# Side-chain variants of a minibinder against sigma-70 region 4

The target was sigma-70 region 4 from Bacillota.

Target sequence: MEDAILIRRIKQGDESAFDALVRRHYRNIYAFCYRRCGDAALAADLTQEVFLRLVTAVGRYSVTGKFTNYLLTIAVNVCNDHYRRKKPESVPLTEDTAVSDGAETQALKNDSAENIRRALALLPDEQRDAVILRYWHNMKLRNIAAVTGVSTATAKSRLRLGTEKLRRLLESEGEGYGY

Starting minibinder sequence: PTIAEMTAKAKELKRLAGDDKDFNFHFNWFMDLVNDGESTFSEIAVLYYVVLAAMVNLQAKRARENQ

Predicted structure:
């Protein structure tokens, strides 16, 4: 409802409404991009690209579903375009938050948030997207299918396989083996 | 771990998290999957690990706020 109001005002030329829409959705889109790429600086760049594409696309957007899903569609495409141009044969492990204490760095422990990021990087791209949309964006199967541009049957398979693979990867991090 | 062990650990973390909205989003979802009896083990386990990660993120946030 509130997104629809902002979008209508944007179509009428209200620049402050666009800024409000960006502030409203920035964190959610950044979180998706960060989980997709694992690098804070790259995630910020990808997030900016999402909103740049929105500038040119918002005039044609019809309020027929959740605007968040529309934005996530753009985010999936932005990330896919980035990795299509950059060969993703290996994804560098990015450090999590800025740890400036040398003693803390030497005593780094198995970090559950970092374990998840590492495991997500090992999933096939399509399974990774489905899992991220499901578990961090609370998206139901039919919307995952729509956002990723596939049939419901395909999205169901991606989600099932991605969930099972993610579980096994996370278990192996905890126990030191996967099988 | 077993679902019972995951649940006990998640509840321990809930007590430490208090009213933090980001943690409680995933915790409540985890508990919903456990209680509905129809979710697969893999779904429950993934969400359990997500709850663990949410606690790590909360602890980091609190450390920044306490300096």
């Amino acid at each position: 409802m509130e997104d629809a109001i902002l979008i209508r005002r944007i179509k009428q030329g209200d620049e402050s409404a666009f800024d409000a829409l960006v502030r409203r959705h920035y964190r959610n889109i950044y979180a998706f991009c960060y989980r997709r790429c694992g690098d804070a600086a790259l995630a910020a760049d990808l997030t900016q690209e999402v909103f740049l594409r929105l500038v040119t696309a918002v005039g044609r957007y019809s309020v027929t579903g959740k605007f968040t899903n529309y934005l996530l569609t753009i985010a999936v495409n932005v990330c896919n375009d980035h990795y299509r141009r950059k060969k993703p044969e290996s994804v560098p492990l990015t450090e999590d938050t800025a740890v400036s204490d040398g003693a803390e760095t030497q005593a780094l422990k198995n970090d559950s948030a970092e374990n998840i990021r590492r495991a997500l990087a090992l999933l096939p791209d399509e399974q990774r997207d489905a899992v991220i949309l499901r578990y961090w964006h609370n998206m139901k199967l039919r919307n995952i299918a729509a956002v990723t541009g596939v049939s419901t049957a395909t999205a169901k398979s991606r989600l099932r396989l991605g969930t099972e693979k993610l579980r096994r990867l996370l278990e192996s991090e905890g126990e030191g083996y996967g099988y | 771990p077993t679902i019972a062990e995951m649940t006990a650990k998640a509840k321990e973390l809930k007590r430490l998290a208090g009213d933090d909205k980001d943690f409680n989003f995933h915790f409540n979802w985890f508990m919903d999957l456990v209680n509905d009896g129809e979710s697969t083990f893999s779904e429950i386990a993934v969400l359990y690990y997500v709850v663990l990660a949410a606690m790590v993120n909360l602890q980091a946030k609190r450390a920044r706020e306490n300096q």

Every structure and binding outcome described here was predicted computationally rather than measured.

## 1. p.Trp29Ala/p.Asn57Tyr

With p.Trp29Ala/p.Asn57Tyr engineered into the binder, the target was predicted to find it a much tighter partner. On binder helix 2, Trp29 had rested against the target's Arg134, Tyr135 and Asn138, whereas alanine only grazed Asn138. On helix 3, position 57 traded a faint contact with target Ala113 for one with Arg27.

Binder Phe25 gained contacts with target Trp136 and His137, and binder His26 with Trp136, although binder Val46 left target Thr163. Removing the bulky indole may have let helix 2 settle closer, but neither swap was tested alone. Both were carried into the baseline, the best design so far.

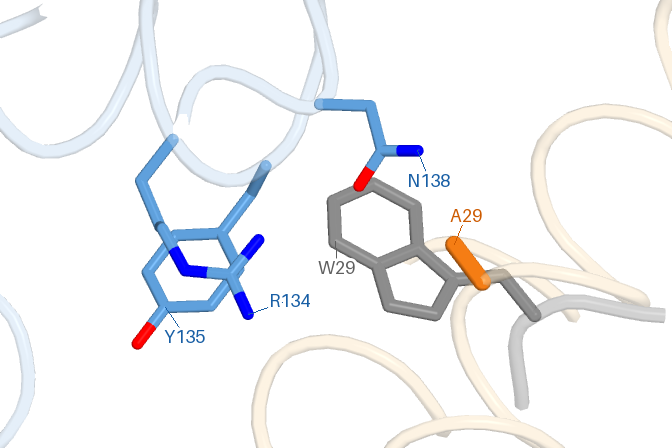
The p.Trp29Ala swap, with the old side chain in gray, the new one in orange, and target Arg134, Tyr135 and Asn138 in blue. Throughout, dashed lines are the polar contacts of just the one model drawn; the text follows the consensus of the predictions, so the two can differ.

## 2. p.Ala29Thr/p.Ser42Asp

The modelled interaction between the target and the p.Ala29Thr/p.Ser42Asp variant suffered badly. Thr29, like alanine, only brushed target Asn138. On binder helix 3, Ser42 had hydrogen-bonded to target Glu164 and Arg167, and aspartate replaced those bonds with a salt bridge to Arg167. Binder Phe25 also lost target His137, and new contacts elsewhere on helix 3 did not compensate. A carboxylate beside Glu164 may have been repelled, although a cost from the threonine could not be excluded. Neither swap was kept.

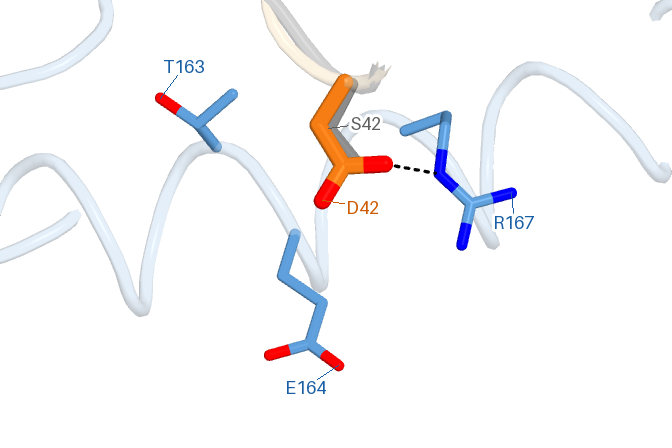
The p.Ser42Asp swap beside target Thr163, Glu164 and Arg167.

## 3. p.Leu47Ala

With p.Leu47Ala, predicted binding went up. Leu47, on binder helix 3, had packed against target Tyr135, which alanine scarcely reached. Binder Val46 regained target Thr163, while binder Phe25 and Leu52 lost target Trp136 and Tyr179, respectively. The leucine had plausibly crowded Tyr135, so that a smaller side chain let the helix sit better. This variant became the baseline.

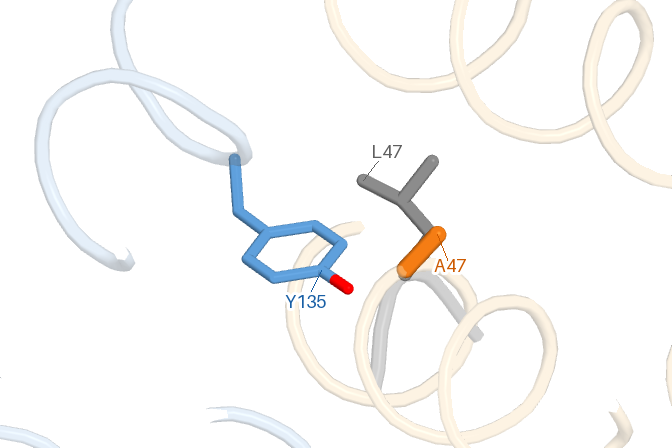
The p.Leu47Ala swap next to target Tyr135.

## 4. p.His26Ile

In this binder, p.His26Ile did not appreciably alter computed binding. Both side chains lay against target Trp136 from helix 2, suggesting that an aliphatic group could cover the indole about as well as an imidazole. Closer contacts of binder Ala29 with target Asn138 and binder Ala47 with target Tyr135 brought no net benefit, and His26 stayed.

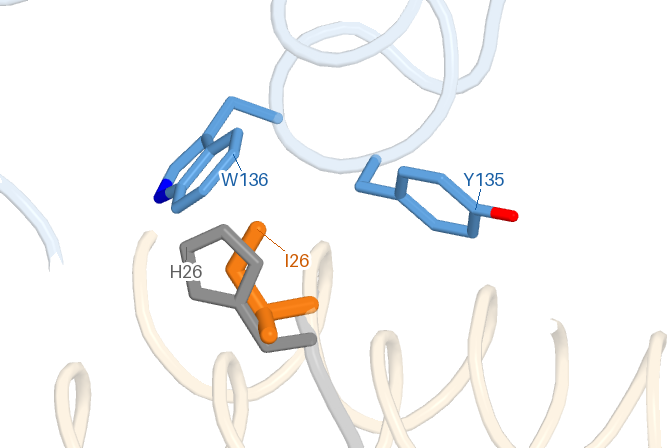
The p.His26Ile swap with target Tyr135 and Trp136.

## 5. p.Glu43Lys

The predicted effect of p.Glu43Lys on binding was strongly detrimental. Glu43, on binder helix 3, had leaned on target Thr163, but the lysine variant could not be placed reliably on the target, leaving its contacts unknown. Reversing the charge near an arginine-rich target helix may have caused repulsion, though the Thr163 contact alone did not explain the loss. The baseline was retained.

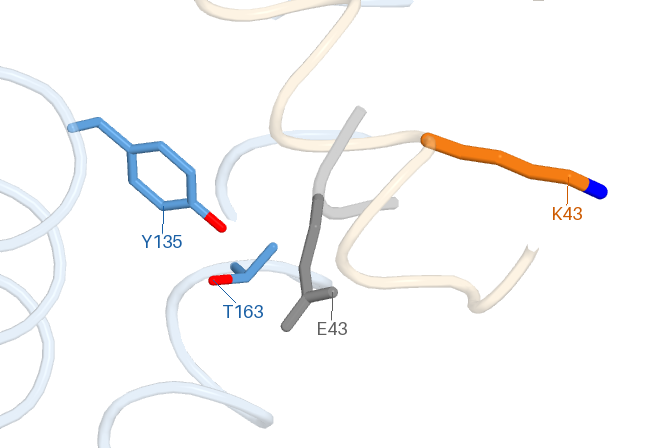
The p.Glu43Lys variant laid onto the baseline's pose, with target Tyr135 and Thr163.

## 6. p.Ser42Val/p.Glu43Asn

Once p.Ser42Val/p.Glu43Asn was introduced, the binder was expected to be a far looser partner for the target. In the baseline, Ser42 hydrogen-bonded to target Arg167 and Glu43 touched target Thr163; the variant gave no dependable binding geometry. Valine lacked the hydroxyl and asparagine the negative charge. Either loss might have mattered, in keeping with steps 2 and 5, but the two could not be separated. Both swaps were dropped.

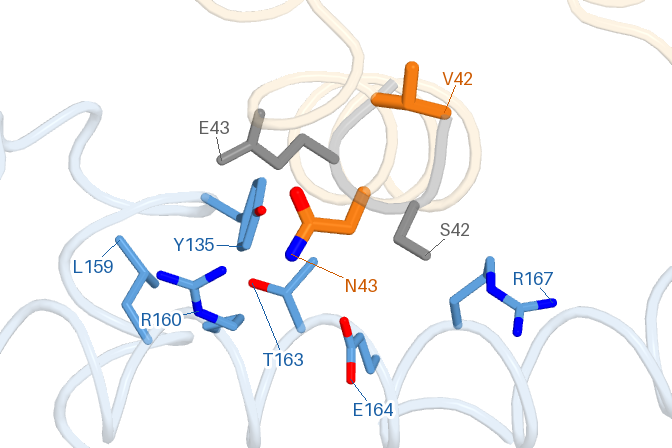
The p.Ser42Val/p.Glu43Asn variant laid onto the baseline's pose, near target Arg160, Thr163, Glu164 and Arg167.

## 7. p.Ala47Phe

The target's computed interaction with the p.Ala47Phe variant suffered severely. Where alanine had only skimmed target Tyr135, the phenyl ring pressed against both Arg134 and Tyr135, and binder Val46 again lost target Thr163. Leucine and phenylalanine thus both touched the target more than alanine yet fared worse, suggesting that bulk here propped helix 3 away from its preferred seat. Ala47 was kept.

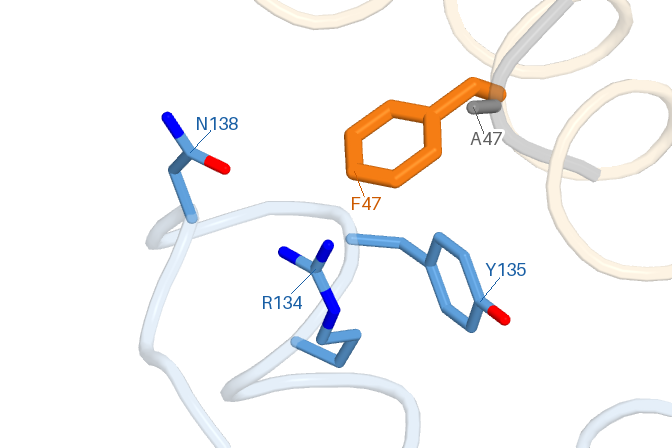
The p.Ala47Phe swap with target Arg134, Tyr135 and Asn138.

## 8. p.Tyr49Arg

Modelled binding went down with p.Tyr49Arg. Tyr49, on binder helix 3, had lain across target Leu170 and Glu171. Arginine still met Leu170 and hydrogen-bonded to its backbone, but lost Glu171 despite their opposite charges. The flexible chain was probably a poorer cover for this surface than a flat ring, and the baseline kept its tyrosine.

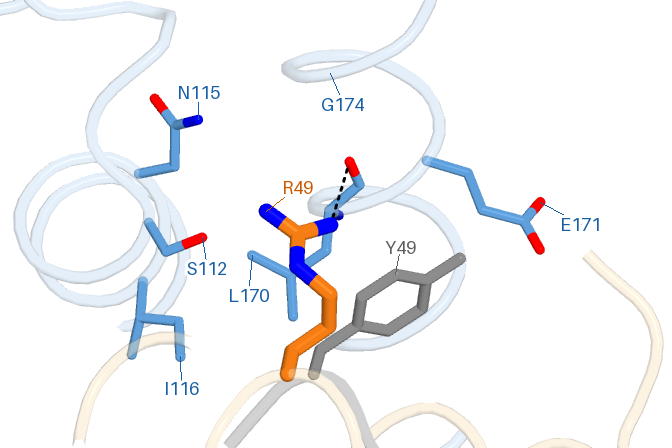
The p.Tyr49Arg swap among target residues including Ile116, Leu170 and Glu171.

## 9. p.Val56Met

In this binder, p.Val56Met left predicted binding essentially unaltered. Val56, farther along helix 3, had made only glancing contact with target Ser112, whereas the longer methionine reached Asp111 in a target loop. A nonpolar chain against a charged loop residue presumably offered little, and the swap was not adopted.

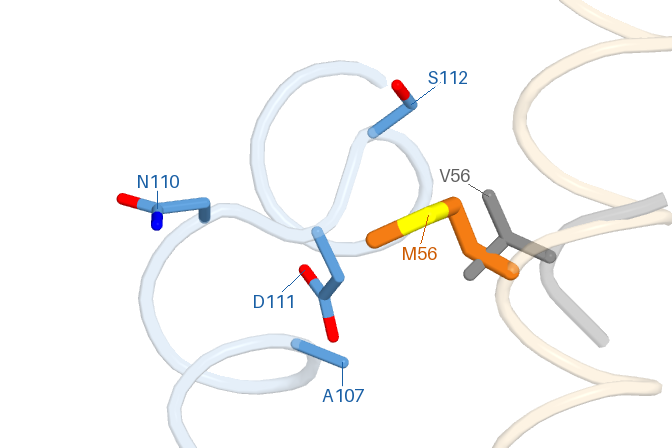
The p.Val56Met swap near target Ala107, Asn110, Asp111 and Ser112.

## 10. p.Phe41Arg

The effect of p.Phe41Arg on computed binding was about neutral. Phe41, on binder helix 3, had rested on target Arg167. Arginine found no lasting partner, and binder Val46 lost target Thr163. The phenyl contact therefore seemed dispensable, perhaps because binder Ser42, Ala45 and Val46 also surrounded that target arginine. The baseline was unchanged.

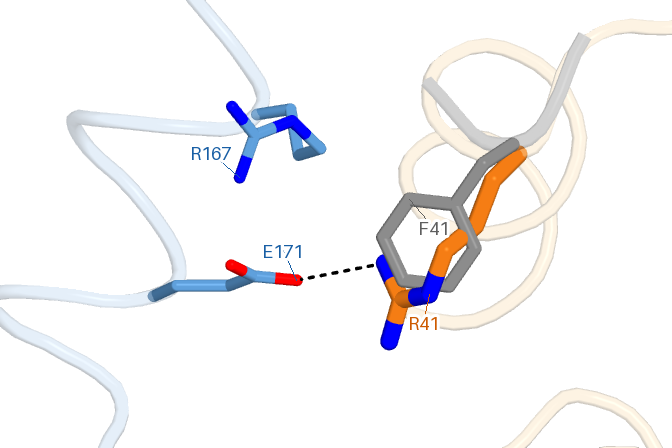
The p.Phe41Arg swap with target Arg167 and Glu171.

## 11. p.Tyr49Leu

With p.Tyr49Leu built in, the target was predicted to find the binder a much looser partner. Leucine kept target Leu170 but exchanged Glu171 for Tyr177. Binder Ala45 also met Tyr177 and binder Ala29 met target Asn138, while binder Ser42 stopped packing against target Arg167. Together with step 8, this suggested that neither hydrophobicity nor length could replace the tyrosine's broad, polar-tipped ring. Tyr49 remained.

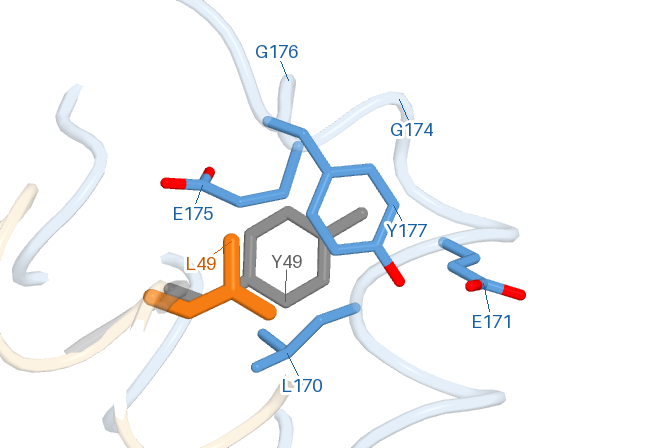
The p.Tyr49Leu swap with target residues including Leu170, Glu171 and Tyr177.

## 12. p.Tyr57Leu

The modelled interaction between the target and the p.Tyr57Leu variant was largely unaffected. Binder Tyr57 had no persistent target contact in this baseline, and leucine added one with target Ala113 to no evident advantage. An aromatic ring thus appeared unnecessary here, which hinted, without proving it, that position 29 had mattered more in step 1. Tyr57 was carried forward.

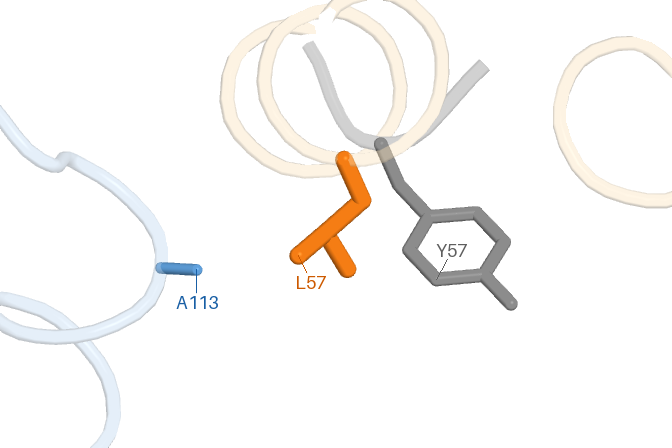
The p.Tyr57Leu swap beside target Ala113.

## 13. p.Ala53Glu

With p.Ala53Glu, expected binding rose. Ala53, on binder helix 3, had hardly reached target Ile116. Glutamate lay along the target's Ala113 and Ile116, formed a salt bridge with its Arg35 and hydrogen-bonded to its Trp136. The side chain seemed to suit this mixed site, with its methylenes covering nonpolar surface and its carboxylate finding polar partners. The variant became the baseline.

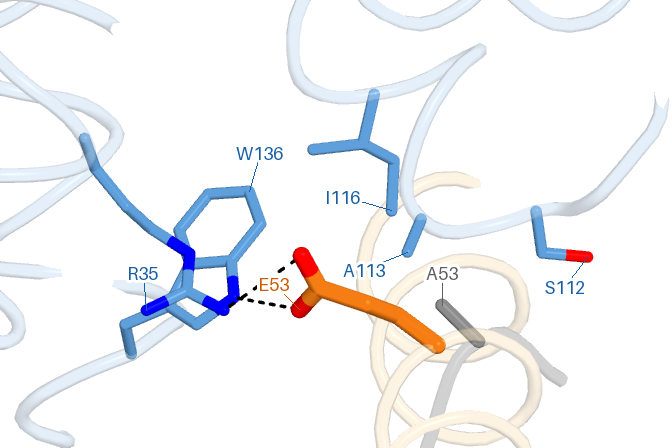
The p.Ala53Glu swap with target Arg35, Ser112, Ala113, Ile116 and Trp136.

## 14. p.Ala29Pro

In this binder, p.Ala29Pro made little difference to predicted binding. Proline sat more firmly on target Asn138 than alanine had, and a backbone hydrogen bond linked binder Phe25 to the same residue. These gains may have been offset by the strain proline usually places on a helix. The baseline kept Ala29.

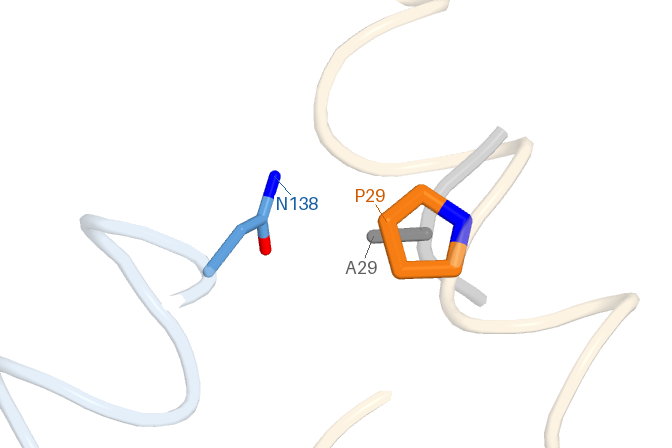
The p.Ala29Pro swap next to target Asn138.

## 15. p.Ala45Thr

The computed effect of p.Ala45Thr on binding was roughly neutral. On binder helix 3, threonine preserved alanine's contact with target Arg167 and added one with Glu171. The site apparently had room for a slightly larger, polar side chain without rewarding it, and the swap was not kept.

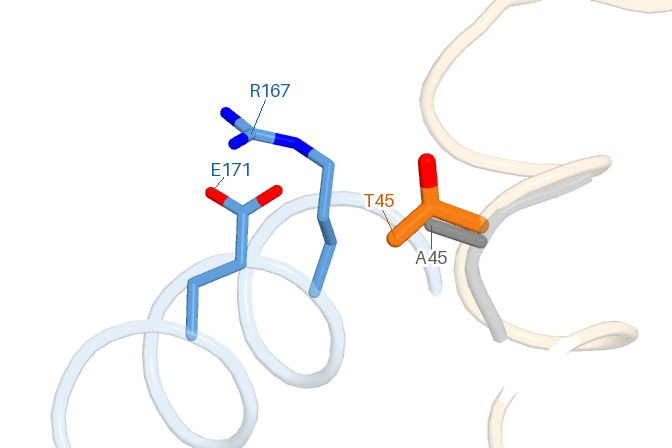
The p.Ala45Thr swap with target Arg167 and Glu171.

## The resulting design and the target's preferences

The best design overall was p.Trp29Ala/p.Leu47Ala/p.Ala53Glu/p.Asn57Tyr, the baseline from step 13. It was predicted to bind far better than the starting design, and its interface was modelled with confidence.

Final sequence: PTIAEMTAKAKELKRLAGDDKDFNFHFNAFMDLVNDGESTFSEIAVAYYVVLEAMVYLQAKRARENQ

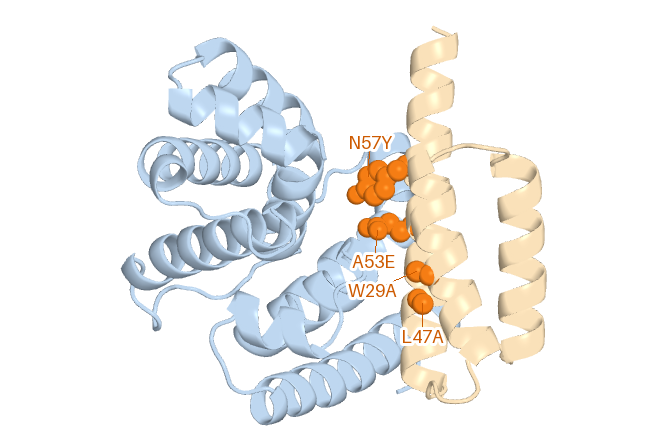
The whole final complex, with the target in pale blue, the binder in pale orange and the side chains that differ from the start as orange spheres.

The predictions favored an interface carried mainly by binder helix 3. Its preferred residues were a tyrosine at 49 over target Leu170 and a glutamate at 53 reaching target Arg35 and Trp136. They also favored keeping Glu43 and, on the evidence of paired swaps only, the small hydroxyl-bearing Ser42, which hydrogen-bonded to target Glu164 and Arg167. Binder Val46 and Val50, never varied, supplied nonpolar packing around target Tyr135, Leu166 and Trp136. From binder helix 2, Phe25 covered target His137 and Asn138, and either histidine or isoleucine at 26 served against target Trp136.

Compact side chains were favored at binder position 47 and probably at 29, while positions 41, 45, 56 and 57 tolerated the alternatives tried. The predictions argued against bulk facing target Tyr135, lysine at binder position 43, leucine or arginine at 49 and, less certainly, an acidic residue at 42.